A binder for this putative inner membrane protein from Buttiauxella noackiae faces a mixed chemical problem. The site is a largely helical surface where aromatic and aliphatic side chains lie beside charged ones, so covering the nonpolar patches also means accommodating their polar neighbours.

Target sequence: MRFQSDVKHAIKVIGNEIVKSQDSFLVIKKNGQSIDLIQDNQVAFLKKGMITLHRVDDGMLTNYIKAPAIIGLGHVCDSNLNHFIQCETECSMWVVDTKVMFDIFSEKDLWKNAFFIIRKYLYLFLT

Starting 63-residue minibinder: DEVLRFERALQNFARLALENIKRKGKKRATLPAVDFRGYRFEVDVYFDDEGKGHIEEIEEKLQ

Here is the predicted structure of the unmutated complex.
Amino acid sequence: MRFQSDVKHAIKVIGNEIVKSQDSFLVIKKNGQSIDLIQDNQVAFLKKGMITLHRVDDGMLTNYIKAPAIIGLGHVCDSNLNHFIQCETECSMWVVDTKVMFDIFSEKDLWKNAFFIIRKYLYLFLT
Amino acid sequence: DEVLRFERALQNFARLALENIKRKGKKRATLPAVDFRGYRFEVDVYFDDEGKGHIEEIEEKLQ
Repeated sequence: MRFQSDVKHAIKVIGNEIVKSQDSFLVIKKNGQSIDLIQDNQVAFLKKGMITLHRVDDGMLTNYIKAPAIIGLGHVCDSNLNHFIQCETECSMWVVDTKVMFDIFSEKDLWKNAFFIIRKYLYLFLT
Repeated sequence: DEVLRFERALQNFARLALENIKRKGKKRATLPAVDFRGYRFEVDVYFDDEGKGHIEEIEEKLQ
């Protein structure tokens, strides 16, 4: 499906820009460790591993995500969404502040790519 | 209503994009058309010649 191909391409392009950014940093987590990107207003490029998303309110597992993936953008669109991330394997990811992520979108003209990723998250949350 | 929530999320993203392009001195952030639950949404984010920001949404029910 073209939409799936567009998302895969968007992840590659945006992930590369995150890795190149001087404001990004590498995080390595062990199986079972948690990450709270939403409270820290951060976005991550998951380069290796697998994670699960859990609603903070009830702990419900909402999805699992395998690398490569861009995670953390969902909260940008709906401020009432509050999830935490649990690593199901050893994970490596590059982390940036959301502000830096949006600067990358505008500087590199990646709004279309960003939207494909955000639409994927909206489908996960609204279904 | 899932369609209404989806539309609100699009509007939130568009508002943040408008705020960002204002800060970065860009004129436009073009978002793709998207279909959701039988509706097509197009959103255009830009500043006009007078420097006023616009978020223009077109919503079309698909047949």

Every effect below reflects how a model scores the interface, so structures and outcomes alike are computed, not measured. The binder meets the target with its first helix, the following loop and its first strand. Each mutation is made in the current lead, initially the starting design, and compared with it.

## Round 1: Arg37→Lys

Arg37→Lys is predicted to be harmless, with no real gain. Either side chain at this binder loop position only grazes the target's Thr127, and the positive charge is preserved. The lead keeps Arg37.

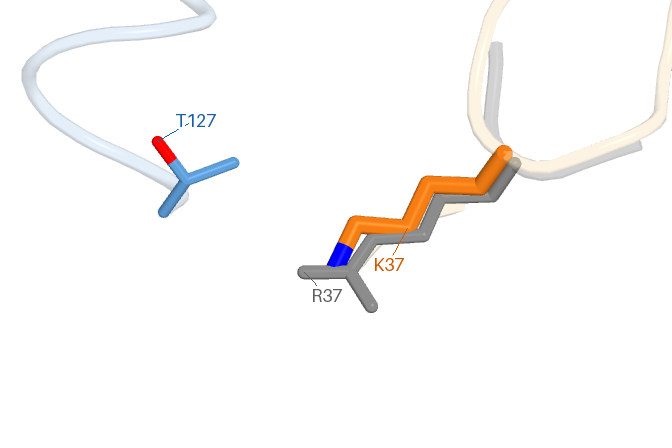
Arg37→Lys near Thr127, with the old side chain gray, the new one orange and target residues blue. Dashes in these pictures mark polar contacts in a single prediction; only those that persist from model to model count as bonds in the text.

## Round 2: Phe13→Ile

Phe13→Ile is predicted to destabilize the complex severely. From the binder's first helix, Phe13 packs against the target's Cys77, Phe102, Trp111, Phe115 and Ile118. The Ile variant cannot be placed reliably on the target. A shorter, branched side chain probably cannot fill this aromatic pocket, so Phe13 stays.

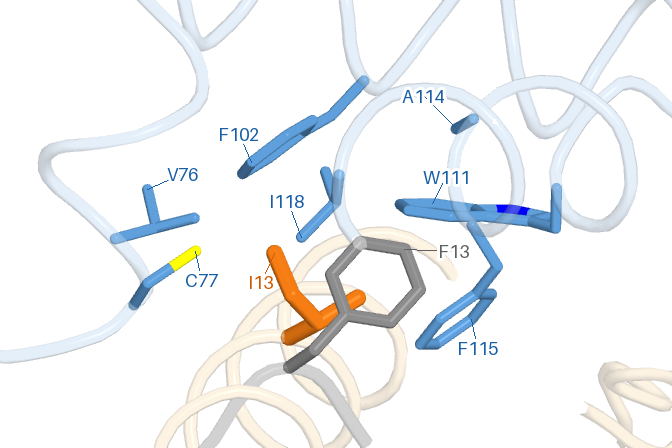
Phe13→Ile among the target's Cys77, Phe102, Trp111, Phe115 and Ile118.

## Round 3: Asn20→Ser

Asn20→Ser is far superior by the score. Both residues, on the binder's helix, touch the target's Phe102 and hydrogen-bond to Asp103 and Ser106. Serine gives up packing on Trp111 but adds hydrogen bonds to the backbone of Phe102 and Asp103, while binder Phe13 gains contact with the target's Ala114. The smaller polar group may let the helices sit closer. This variant becomes the current lead.

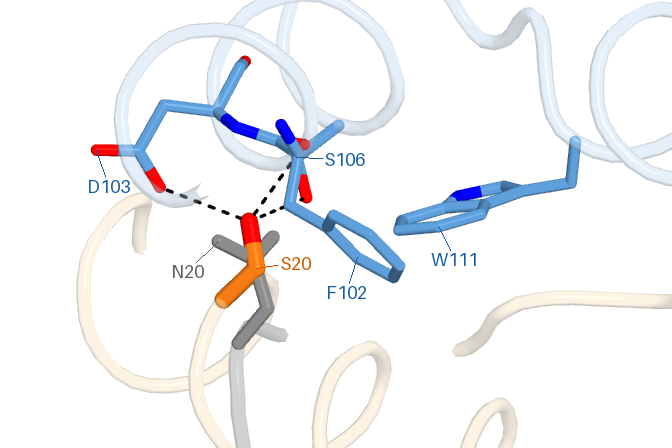
Asn20→Ser beside the target's Phe102, Asp103, Ser106 and Trp111.

## Round 4: Asn12→Arg

Asn12→Arg leaves predicted stability about the same. In the current lead, this helix residue only brushes the target's Val76 and Cys77. Arginine hydrogen-bonds to the Val76 backbone and packs on Cys77, but these contacts bring no clear benefit, and Asn12 remains.

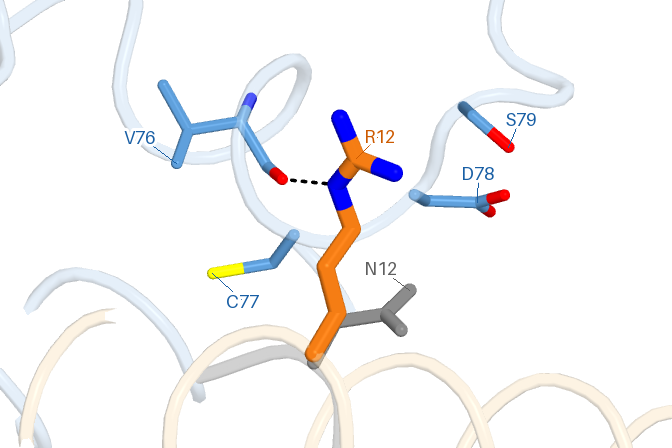
Asn12→Arg near the target's Val76, Cys77 and Asp78.

## Round 5: Lys26→Met

Lys26→Met is predicted to be harmful. Methionine preserves this loop position's packing on the target's Ser106, but binder Leu16, Ile21 and Lys24 lose contact with Val76, Trp111 and Ser106, respectively. Removing the positive charge near an acidic stretch of the target may shift the binder. The mutation is dropped.

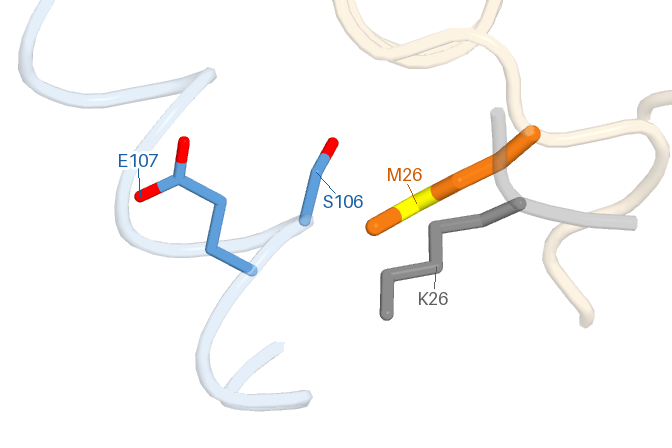
Lys26→Met beside the target's Ser106 and Glu107.

## Round 6: Lys26→Asp

By the score, Lys26→Asp is far inferior. Aspartate hardly reaches the target's Ser106. Despite new contacts elsewhere, binder Ser20 loses its hydrogen bonds to Ser106 and the Asp103 backbone, and binder Phe6 leaves Leu126. Reversing the charge costs more than removing it, which suggests repulsion from nearby target acids such as Glu107. Lys26 is retained.

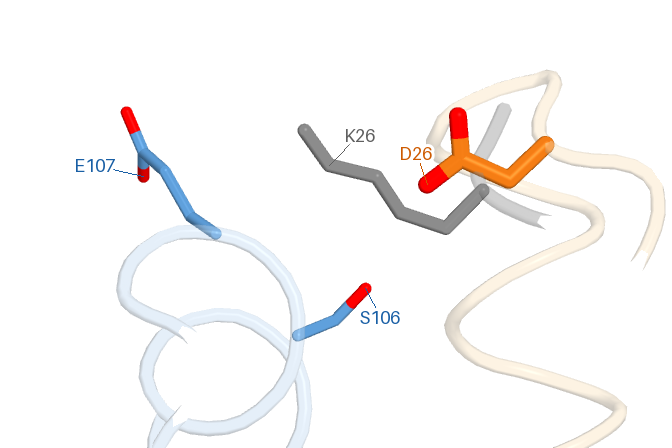
Lys26→Asp beside the target's Ser106 and Glu107.

## Round 7: Ala17→Leu

Ala17→Leu is predicted to destabilize the complex greatly. Both residues pack from the helix onto the target's Trp111. With leucine, binder Ser20 gains contacts with Trp111 and binder Lys26 pairs with Asp109, but Phe13 loses the target's Phe102, Leu16 loses Val76, and Ser20 loses its bond to the Phe102 backbone. The added bulk seems to wedge the helix out of position, so alanine stays.

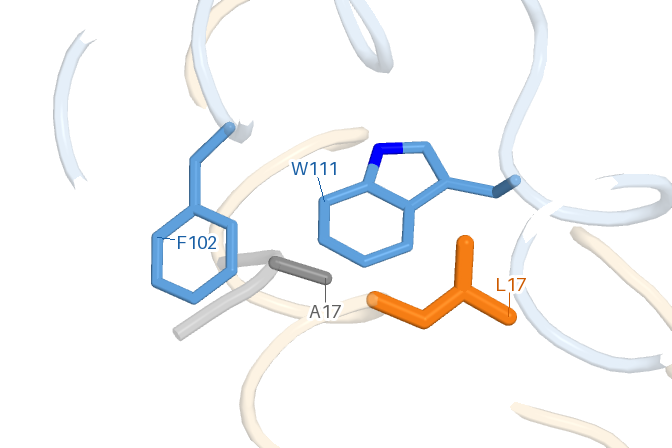
Ala17→Leu beside the target's Phe102 and Trp111.

## Round 8: Ser20→Tyr

Ser20→Tyr is predicted to be very harmful. The ring packs against the target's Lys99, Phe102, Asp103 and Trp111, but serine's hydrogen-bond network shrinks to one backbone bond with Ser106. Binder Arg23 also stops packing on Lys99. Together with the asparagine comparison, this suggests a tight space best suited to a small polar group. The lead keeps Ser20.

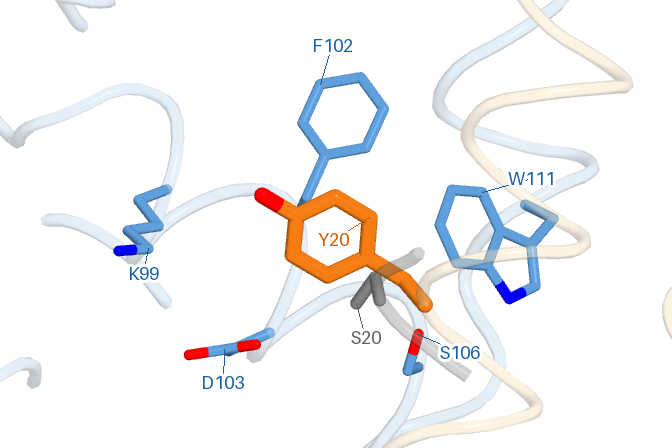
Ser20→Tyr among the target's Lys99, Phe102, Asp103, Ser106 and Trp111.

## Round 9: Lys24→Phe

Lys24→Phe proves far inferior by the score. Near the end of the binder's helix, lysine lies against the target's Asp103, Ser106 and Glu107, forming a salt bridge with the last. Phenylalanine still touches Ser106 and Glu107 but cannot pair with a carboxylate, a likely reason for the decline. Lys24 stays.

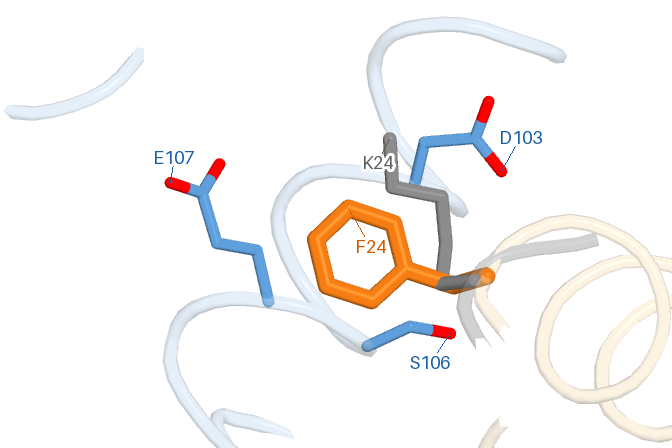
Lys24→Phe beside the target's Asp103, Ser106 and Glu107.

## Round 10: Ala29→Glu

A large destabilization is predicted for Ala29→Glu. This loop residue still packs on the target's Trp111, but now brings a negative charge close to Asp109. Some contacts form elsewhere, while binder Ser20 loses its bonds to Ser106 and the Asp103 backbone. Repulsion, added bulk or both may be responsible, and Ala29 remains.

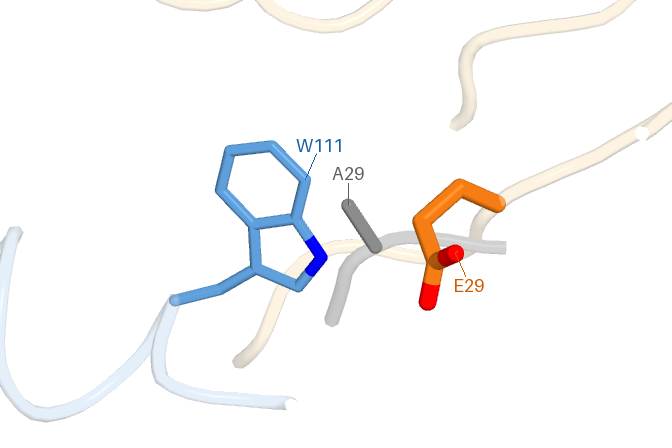
Ala29→Glu beside the target's Trp111.

## Round 11: Thr30→Asp

Thr30→Asp is predicted to stabilize the complex. Threonine in this loop makes only marginal contact with the target's Trp111 and Lys112. Aspartate sits near the like-charged Asp109, and binder Ile21 and Lys26 lose contact with Trp111 and Ser106, respectively. These contacts do not explain the improvement. The variant, carrying Ser20 and Asp30, becomes the current lead.

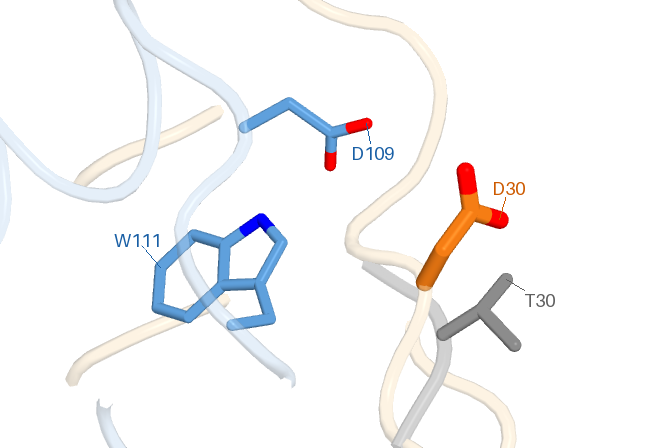
Thr30→Asp near the target's Asp109 and Trp111.

## Round 12: Arg23→Asp

Arg23→Asp is predicted to be strongly harmful. Arginine reaches from the helix to form a salt bridge with the target's Asp103, while lying against the like-charged Lys99. Aspartate pairs with Lys99 instead, and binder Ser20 loses its bond to the Asp103 backbone. The new ion pair is apparently a poor substitute, so it is not adopted.

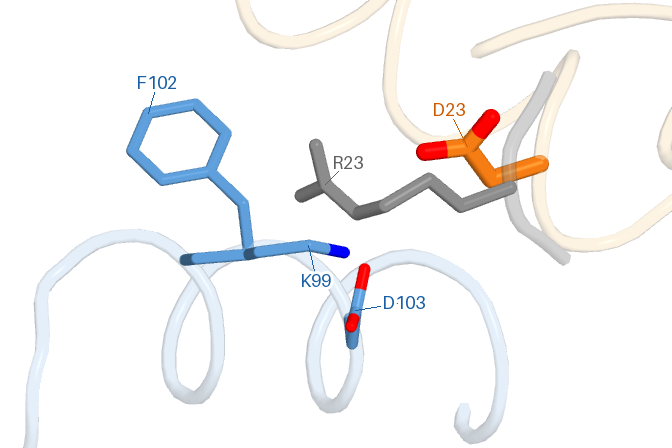
Arg23→Asp beside the target's Lys99, Phe102 and Asp103.

## Round 13: Arg23→Asn

The score rates Arg23→Asn far inferior. Asparagine makes no lasting target contact, binder Ser20 again loses its bond to the Asp103 backbone, and binder Leu31 leaves Phe115. Both replacements at this position suggest that reaching Asp103 matters more than relieving repulsion from Lys99. Arg23 stays.

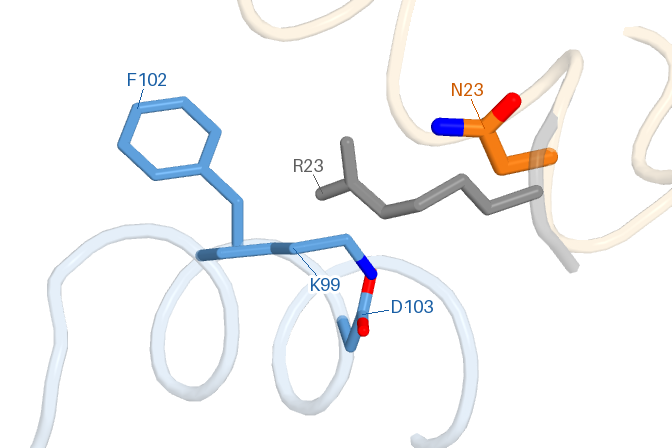
Arg23→Asn beside the target's Lys99, Phe102 and Asp103.

## Round 14: Ala33→Pro

Ala33→Pro is predicted to be neutral. Neither residue makes a persistent contact with the target, and the binder's loop appears to tolerate proline's restricted backbone. The lead is unchanged.

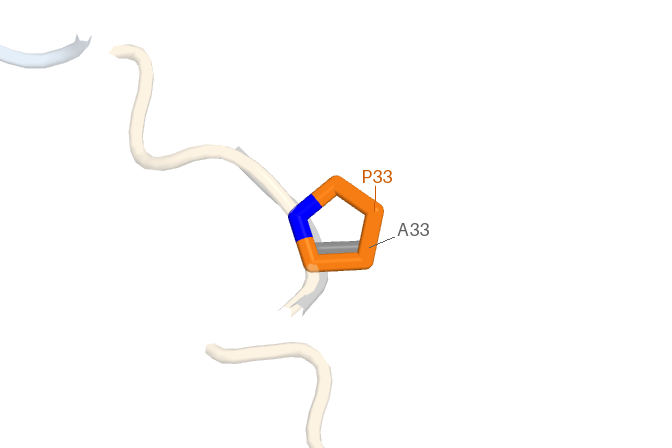
Ala33→Pro, with no target residue close enough to be drawn.

## Round 15: Leu16→His

Leu16→His is about level with the current lead by the score. Histidine packs from the helix against the target's Val76 and Phe102, just as leucine does, so its more polar ring apparently covers this patch adequately. Leu16 is kept.

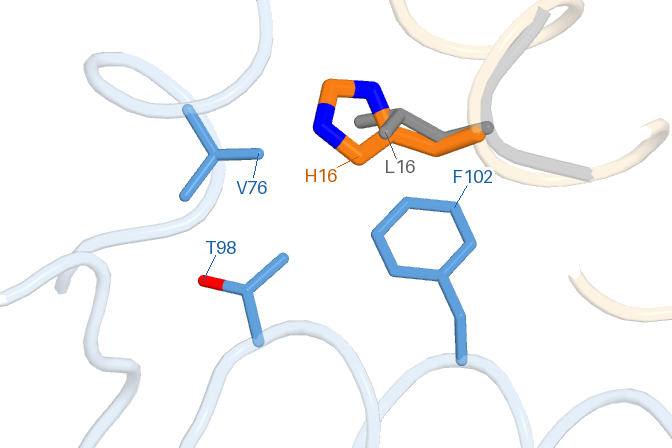
Leu16→His beside the target's Val76, Thr98 and Phe102.

## Round 16: Glu2→His

Glu2→His has little predicted effect on stability. At the start of the helix, glutamate only skims the target's Leu126 and Thr127. Histidine packs on both and hydrogen-bonds to the Leu126 backbone, but contacts at these chain ends may be too flexible to count for much. Glu2 remains.

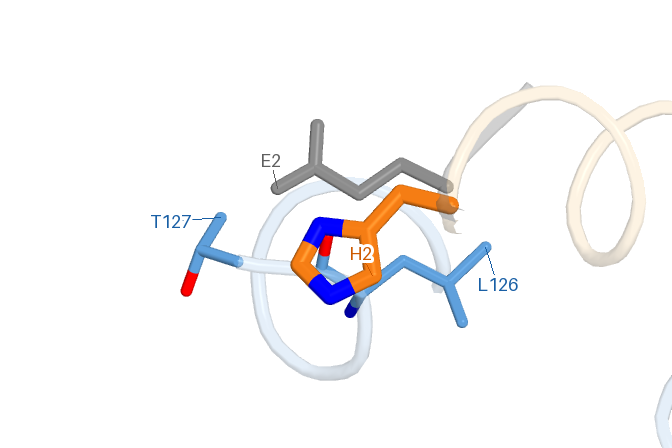
Glu2→His near the target's Leu126 and Thr127.

## Round 17: Pro32→Leu

Pro32→Leu is predicted to destabilize the complex. Leucine keeps proline's packing on the target's Lys112 and Phe115 and adds Phe116, with further contacts appearing elsewhere. The contacts do not account for the decline; proline may help hold the binder's loop in shape. Pro32 stays.

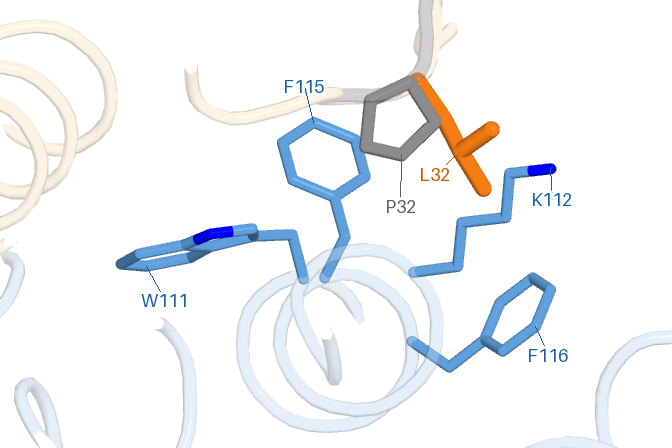
Pro32→Leu among the target's Trp111, Lys112, Phe115 and Phe116.

## What this target wants from a binder

The best design overall carries Asn20→Ser/Thr30→Asp. It is far superior to the start by the score, and its interface is predicted with confidence.

Final sequence: DEVLRFERALQNFARLALESIKRKGKKRADLPAVDFRGYRFEVDVYFDDEGKGHIEEIEEKLQ

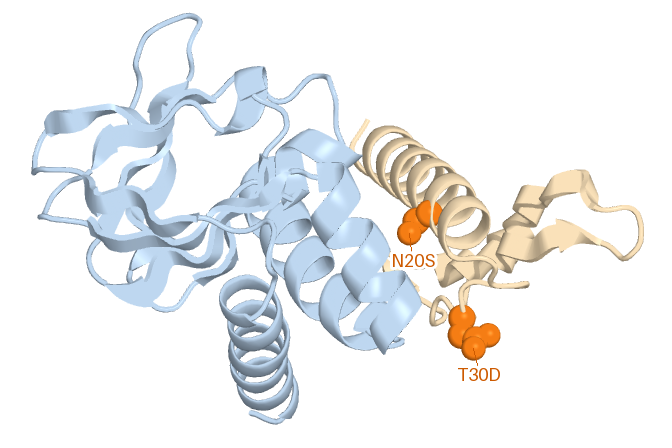
The final complex, with the target pale blue, the binder pale orange and the side chains that differ from the start as orange spheres.

The predictions favor a closely fitted helix, with aromatic Phe13 in the target's hydrophobic pocket, small Ala17 against Trp111, and small polar Ser20 bonding to Phe102, Asp103 and Ser106. Binder Phe6, Ala9, Leu10, Val34 and Phe36 extend the packing across the target's Phe115, Leu122, Tyr123 and Leu126, and binder Arg5 pairs with Asp78, though none of these was varied.

Near the target's acidic stretch, the predictions favor long, positive side chains: Arg23 for Asp103, Lys24 for Glu107, and Lys26 alongside. In the binder's loop they favor Ala29, Pro32 and, for unclear reasons, Asp30. Binder positions 2, 12, 16, 33 and 37 each tolerate the one substitution tried.

The changes to avoid, by these predictions, are shrinking Phe13, adding bulk at 17 or 20, removing the positive charge at 23, 24 or 26, and placing glutamate at 29 or leucine at 32. Extra contacts alone do not signal a better design, especially when they come at the expense of Ser20's hydrogen bonds.